# A nanobody against tRNA pseudouridine synthase B

How does a protein get a grip on a surface crowded with lysines and glutamates? Those side chains are flexible and comfortable in water, and a binder that covers them must make up for the water it displaces. That was the problem posed by this site on tRNA pseudouridine synthase B from the Bacteroidota/Chlorobiota group, where a helix and nearby strands mix charged residues with small nonpolar patches.

The target sequence: MTGTNKKYDFLQGEVLLFDKSKEWTSFDLVQRVRNVLCRNLGIKKMKVGHAGTLDPLASGLMILCTGKATKQIESFQEKDKEYSAILKLGATTPSYDMETEEEIVPCKLPTKEKIAEILHKFIGESDQVPPLYSAVKIKGVRAFDYARRGEKPKLNPKKVIIKEINLKSIDLPFITIYVKCGKGTYIRSLARDIGRELGCGAYITELRRTKIGNFNVDDAMTIDDFLKNIKTFVTN

The starting nanobody: QVQLVESGGGLVQAGGSLRLSCAASGFTEKPLAMAWYRQAPGKEREWVAAIIIRDGEIKYADSVKGRFTISRDNAKNTVYLQMNSLKPEDTAVYYCYVTTFEPYWGQGTQVTVSA

Predicted structure:
């Protein structure tokens, strides 16, 4: 690319858009970016943080902030999020994604009309029980630490907002949905609750965050793009 | 062609009332939900109230519960928002929303509540 017309100053601060690949943790991405920047700038450490966790099995938009831009992280965390999700109906897992083992739910799979109707019942404010496999703390211990030990602590509901939810496609037992929601919403919990309302169970097989506020994943770079162009970004 | 036309906005003093309406036309599929949203300057659009068409379930944001009433005309695809006990914080552009298998938005009507 003739190509990088933008001059970066990572120490002063940059807001970077990444498209996180599946199987990476949010922490792994931040660590990798920090280490690459430090190596190529010849410095020992730099502030790099992210503006909202994305599950390891999910893909899509992450906002990373460097240097003084890390002071903006809370403002990004407050923004609405948009997701594309594929749910498998007629089955469930303890984590409500593909991290844990599937259990088939004997049921008659619903019609397209029933699915669309039930999805729209989730519009608005509600109390959502966070998933057991989460960073929510119970007596100072994170819920997923309890889950790894086979324990089932009581999880208190949290207020969430689903601003938009629509059926995008259907290929039973799979459905693809669009969701726009406020901070703190767990799409895994939404999948659980949709499956309960449909009477057939559900869990996430694909999850992709496409937007944070007005930031779009289409404008994001991959970690590979970042690595290929890092010397250009730090020159000057 | 689907059209959503809002009306009833305007300027009102705190404590006053306004009634918004939204006439929906041009649908080839039956609506599944009808709702009102609002957006104040510099803020993200927020959900206000919804009706789920099949069972008539009505939902309100906590910020308007007890003050606002959503309703619809069963013979027409028209949705209403009766806004009572208005506060300056209710100042926003109010949008009609109707969904089928696709979402549709109106162009909005301004509501301004003076202190």
């Amino acid at each position: 690319m003739t190509g990088t017309n933008k001059k970066y100053d990572f120490l002063q601060g940059e807001v970077l858009l990444f498209d996180k690949s599946k199987e990476w943790t949010s922490f792994d991405l931040v660590q990798r970016v920090r280490n690459v920047l430090c190596r190529n700038l010849g410095i020992k450490k730099m502030k790099v943080g992210h503006a909202g966790t994305l599950d390891p099995l999910a893909s899509g938009l992450m906002i990373l902030c460097t240097g003084k831009a890390t002071k903006q992280i809370e403002s990004f965390q407050e923004k609405d999020k948009e997701y594309s999700a594929i749910l498998k109906l007629g089955a469930t897992t303890p984590s409500y994604d593909m991290e844990t083992e599937e259990e088939i739910v004997p049921c008659k799979l619903p019609t397209k009309e029933k699915i669309a109707e039930i999805l729209h019942k989730f519009i608005g404010e509600s109390d959502q029980v966070p998933p057991l496999y989460s960073a929510v703390k119970i007596k100072g211990v994170r819920a997923f630490d309890y889950a790894r030990r086979g324990e089932k602590p009581k999880l208190n509901p949290k207020k969430v907002i689903i601003k938009e939810i629509n059926l995008k496609s259907i290929d039973l037992p799979f459905i693809t949905i669009y969701v726009k929601c406020g901070k703190g919403t767990y799409i895994r919990s939404l999948a659980r609750d949709i499956g309960r309302e449909l009477g057939c169970g559900a869990y996430i097989t694909e999850l992709r965050r496409t937007k944070i506020g007005n930031f779009n994943v289409d404008d994001a770079m991959t970690i590979d793009d970042f690595l290929k162009n890092i010397k250009t970004f730090v020159t000057n | 062609q689907v059209q959503l036309v809002e009306s009833g906005g305007g300027l009102v003093q705190a404590g006053g009332s306004l009634r918004l309406s939204c006439a929906a036309s041009g649908f080839t599929e039956k609506p599944l939900a009808m709702a009102w949203y609002r957006q104040a300057p510099g803020k993200e659009r927020e959900w206000v109230a919804a009706i789920i068409i099949r069972d008539g379930e009505i939902k309100y944001a906590d910020s308007v519960k007890g003050r606002f009433t959503i309703s619809r005309d069963n013979a027409k695809n028209t949705v209403y928002l009766q806004m009572n006990s208005l506060k300056p914080e209710d100042t926003a552009v109010y949008y009609c929303y109707v969904t089928t298998f696709e979402p549709y938005w109106g162009q909005g009507t301004q509501v301004t509540v003076s202190a």

All structures and binding changes here were predicted by computation, and none was observed experimentally. Residues are numbered sequentially along each chain, without an antibody scheme. At each step, we'll compare one replacement with the baseline, the best design up to that point.

## CDR2, CDR1 and the target helix

The first step changed the binder's Ile52 to Val, in CDR2, and the predicted interaction suffered badly. Isoleucine rested against the target's Lys121, and so did valine. The shorter side chain may have covered the lysine's hydrocarbon stem less well, though the contacts alone did not explain so large a loss.

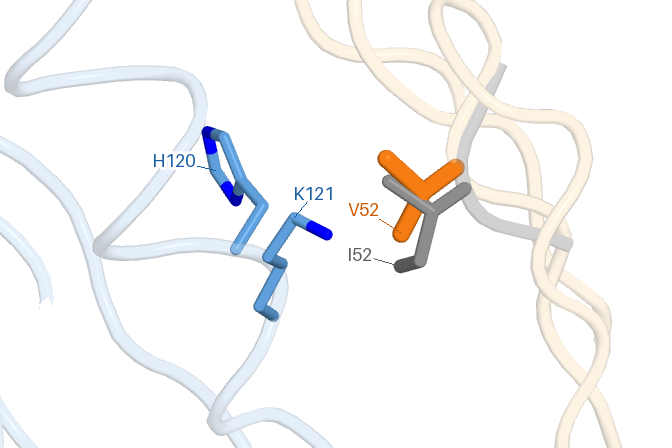
Ile52 to Val near target His120 and Lys121, with the old side chain gray, the new one orange and target residues blue. Here and below, any dashes link polar atoms that lie close in one sampled model; the text counts only contacts that most of the models share.

With Lys30 to Pro, in CDR1, the nanobody looked, in the model, like neither a better nor a worse binder. Neither residue held a steady contact with the target, and the baseline kept its lysine.

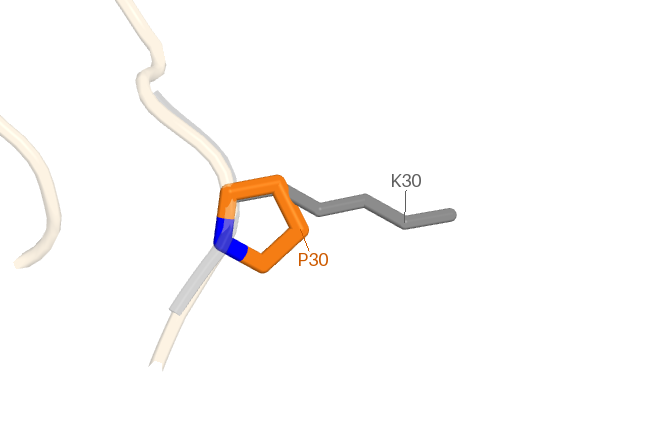
Lys30 to Pro, with no target residue near enough to draw.

Next came Ile58 to Leu, in CDR2, which was predicted to bind better than the baseline. Neither isomer engaged the target steadily, and the binder's Glu44 lost its hydrogen bond to the backbone of target Asp80, so the contacts left the gain unexplained. Leu58 was carried forward.

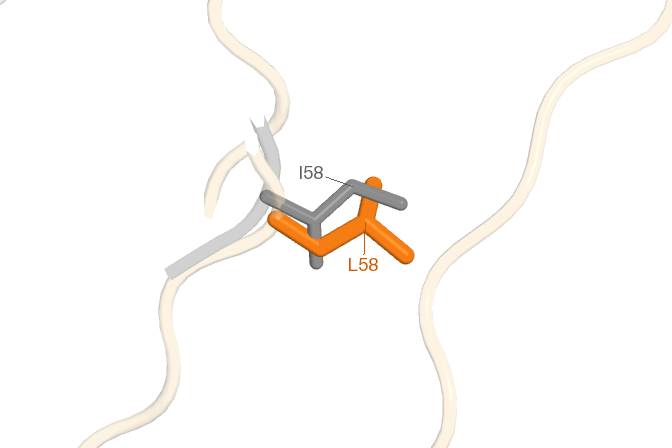
Ile58 to Leu, too far from the target for any of its residues to appear.

What Asp55 to Asn produced, also in CDR2, was much weaker computed binding. Aspartate had formed a salt bridge with target Lys121, whereas the variant could not be placed on the target with confidence. Asparagine is about the same size but neutral, which suggests that the charge mattered.

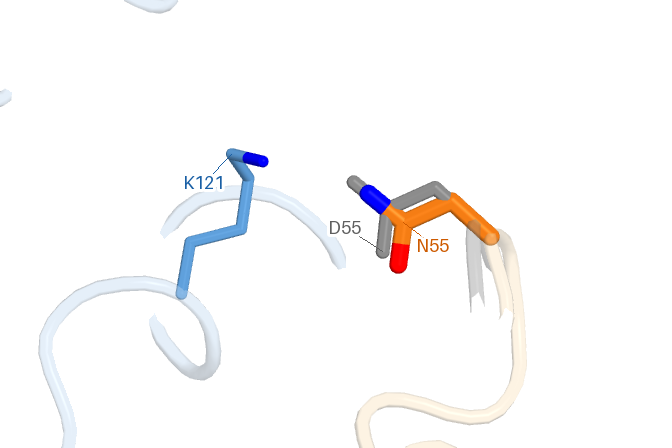
Asp55 to Asn beside target Lys121, with the variant overlaid on the earlier design's pose.

## CDR3 and CDR2 at either end of the helix

Once Phe101 went to Gly, in CDR3, binding was expected to fall sharply. The ring had lain across target Lys112, Glu113 and Ala116, while glycine only grazed His120, Asn166 and Leu167. The binder's Ala33 also lost touch with target His120. Removing the ring probably cost buried surface, and glycine may have loosened the loop.

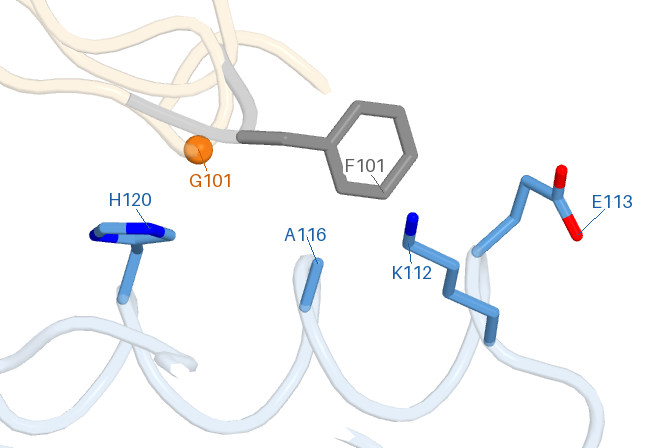
Phe101 to Gly, with target Lys112, Glu113, Ala116 and His120.

Ile52 to Val was then swapped in again, now alongside Leu58, and the nanobody ended up a far weaker predicted binder. Isoleucine had still leaned on target Lys121, but this time the variant had no reliable docked arrangement. A single methylene group seems to have counted for a lot.

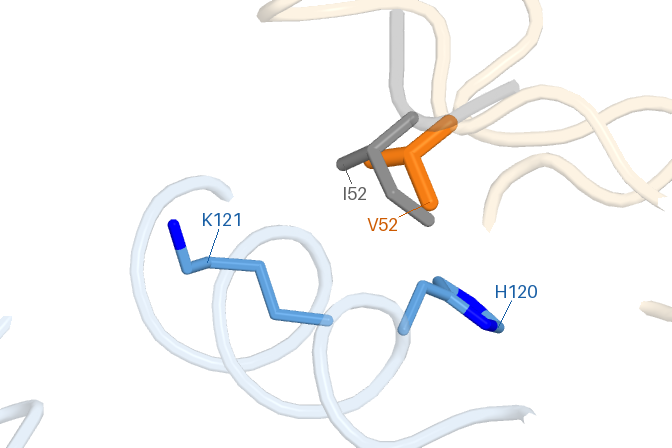
Ile52 to Val, shown with target His120 and Lys121.

With Lys59 to Arg, in CDR2, the modelled interaction suffered severely. Lysine had hydrogen-bonded to the backbone of target Lys121 and Ile123; with arginine, the binder's position became uncertain. Both are positive, so charge alone was apparently insufficient.

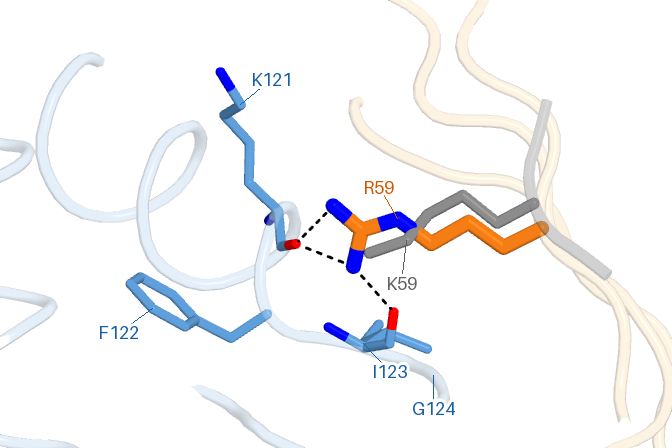
Lys59 to Arg, alongside target Lys121, Phe122, Ile123 and Gly124.

The Lys59 to Leu variant looked like a far worse binder than the baseline in the prediction. A leucine side chain cannot donate those hydrogen bonds, and no trustworthy complex emerged. Together, the replacements suggest that this stretch of target backbone suited lysine's particular reach and compact ammonium tip.

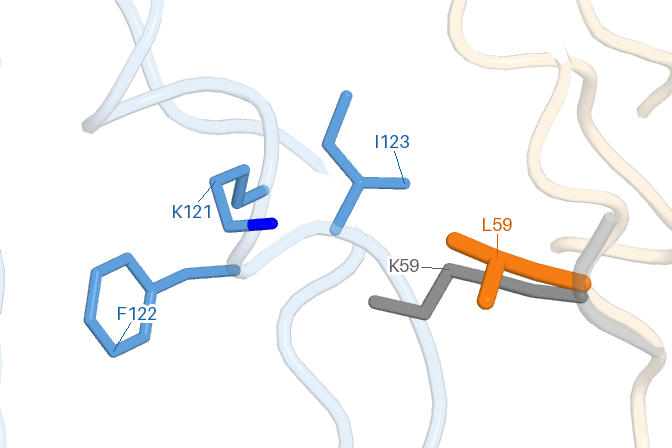
Lys59 to Leu, superimposed on the earlier design's pose, with target Lys121, Phe122 and Ile123.

## CDR3 between the helix and the strands

The next step took Tyr97 to Asn, in CDR3, and the variant was computed to bind worse than the baseline. Tyrosine had only brushed target Asn166, and asparagine made no lasting contact. In the binder's framework, Asp62 came to rest against target Glu125, but Tyr37 lost its packing against target Lys163, Arg45 its backbone hydrogen bond to that lysine, and Trp47 its contact with target Ile161. Perhaps the tyrosine helped seat the framework against the strands.

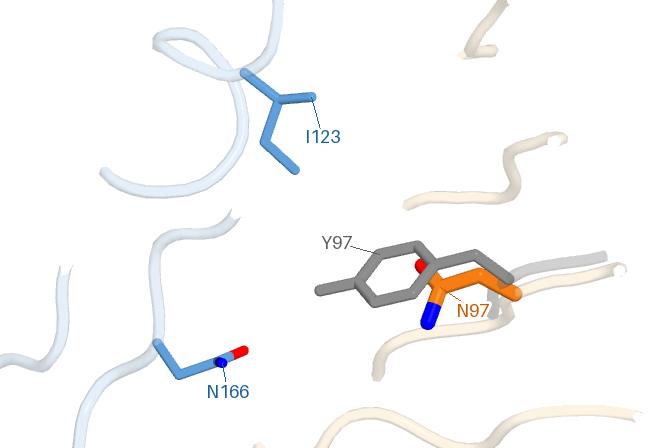
Tyr97 to Asn, near target Ile123 and Asn166.

Thr100 to Ser, further along CDR3, produced tighter predicted binding. Threonine had scarcely reached target His120, whereas serine hydrogen-bonded to it through its own backbone. The binder's Glu44 also regained its bond to the backbone of target Asp80. Dropping a methyl group may have let the loop settle closer, and Ser100 joined Leu58 in the baseline.

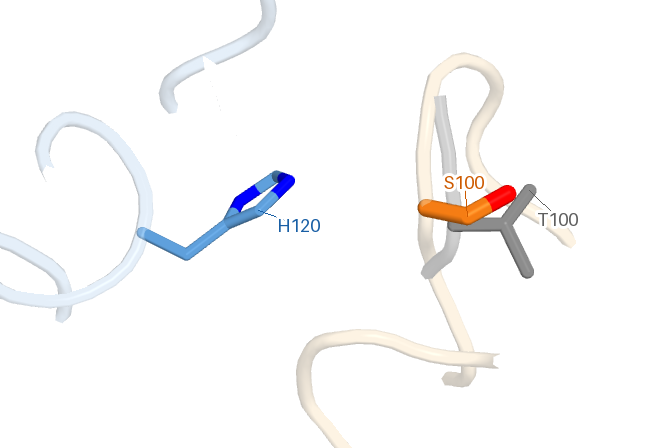
Thr100 to Ser, beside target His120.

With Ser100 to Tyr, binding was expected to decrease steeply. The backbone hydrogen bond to target His120 gave way to a glancing touch. The binder's Thr99 gained a hydrogen bond to that histidine, while Ala33 lost contact with it. Across serine, threonine and tyrosine, the simplest reading is that this position preferred a small residue.

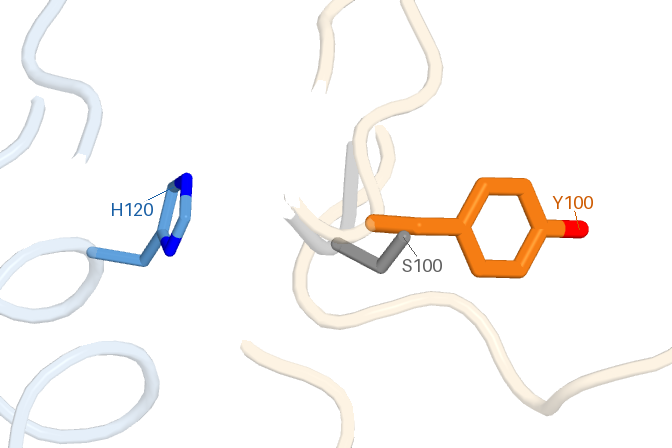
Ser100 to Tyr, with target His120 drawn.

## The helix face and its neighbors

When Leu32 to Phe was swapped into CDR1, the nanobody ended up a stronger predicted binder. Leucine had covered target Ala116 and His120, and phenylalanine kept both while extending to Glu117. Binder Thr99 gained a hydrogen bond to His120 and Ala33 lost its contact there, but those shifts had also accompanied the unfavorable Tyr100. The ring's broader coverage is therefore the likelier explanation. Phe32 entered the baseline.

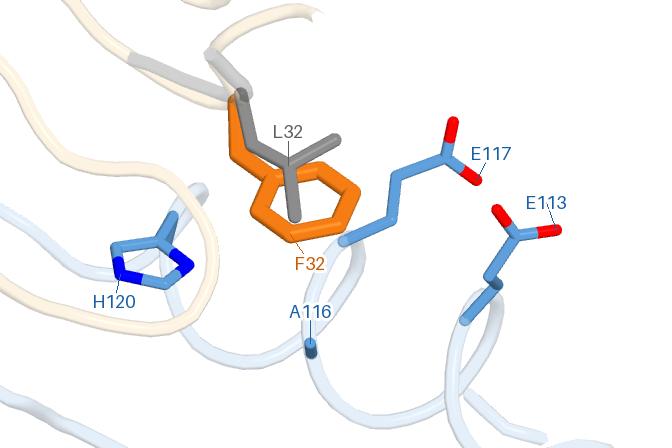
Leu32 to Phe, with target Glu113, Ala116, Glu117 and His120.

With Tyr97 to Phe, back in CDR3, the computed interaction suffered. Tyrosine had lightly touched target Ile123 and Asn166, and phenylalanine skimmed only Ile123. Since asparagine had also fallen short, the position seems to have benefited from the ring and hydroxyl together.

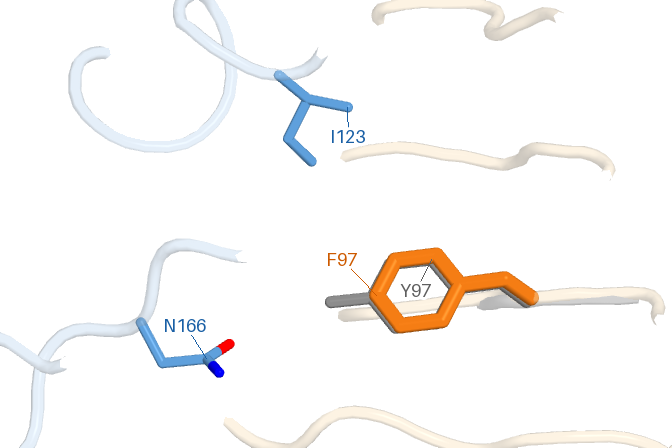
Tyr97 to Phe, shown with target Ile123 and Asn166.

The Arg54 to Glu variant, in CDR2, looked about level with the baseline in predicted binding. Arginine had lain against target Glu117 and formed a salt bridge with it. Glutamate stayed against Glu117, bringing like charges together, but made a salt bridge with target Lys121. Those effects may have cancelled, and the baseline kept Arg54.

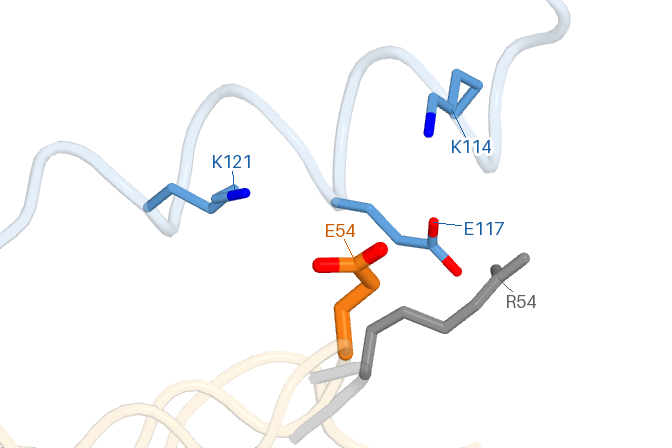
Arg54 to Glu, among target Lys114, Glu117 and Lys121.

## The interface as a whole

The best design combined Ile58 to Leu, Thr100 to Ser and Leu32 to Phe. It was predicted to bind far better than the starting nanobody, with a confidently modelled interface.

Its sequence: QVQLVESGGGLVQAGGSLRLSCAASGFTEKPFAMAWYRQAPGKEREWVAAIIIRDGELKYADSVKGRFTISRDNAKNTVYLQMNSLKPEDTAVYYCYVTSFEPYWGQGTQVTVSA

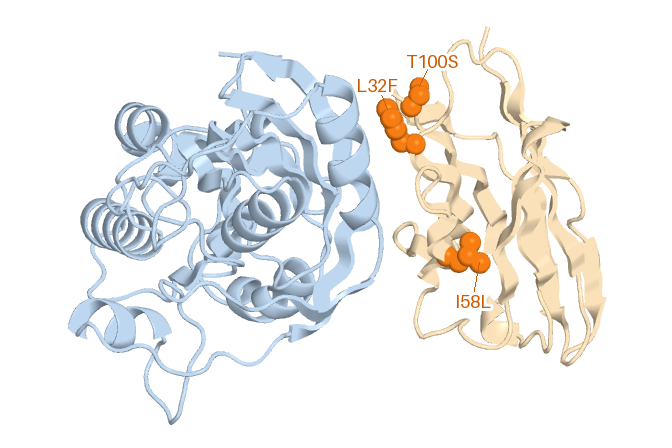
The final complex, with the target pale blue, the binder pale orange and the side chains that differ from the start as orange spheres.

So what did this target want? Along its helix, the predictions favored broad aromatic side chains at binder positions 32 and 101. Around target Lys121, they favored isoleucine at 52, a negative charge at 55, and lysine at 59 to reach the backbone. They also preferred a small serine at 100, tyrosine at 97 and, for no evident reason, leucine at 58. The binder's Tyr37, Trp47 and Trp105 met the target's strands, but were never varied.

Binder positions 30 and 54 tolerated the replacements tried. What the predictions argued against was stripping the ring from 101, adding bulk at 100, or assuming that a similar side chain would do at 52, 55, 59 or 97.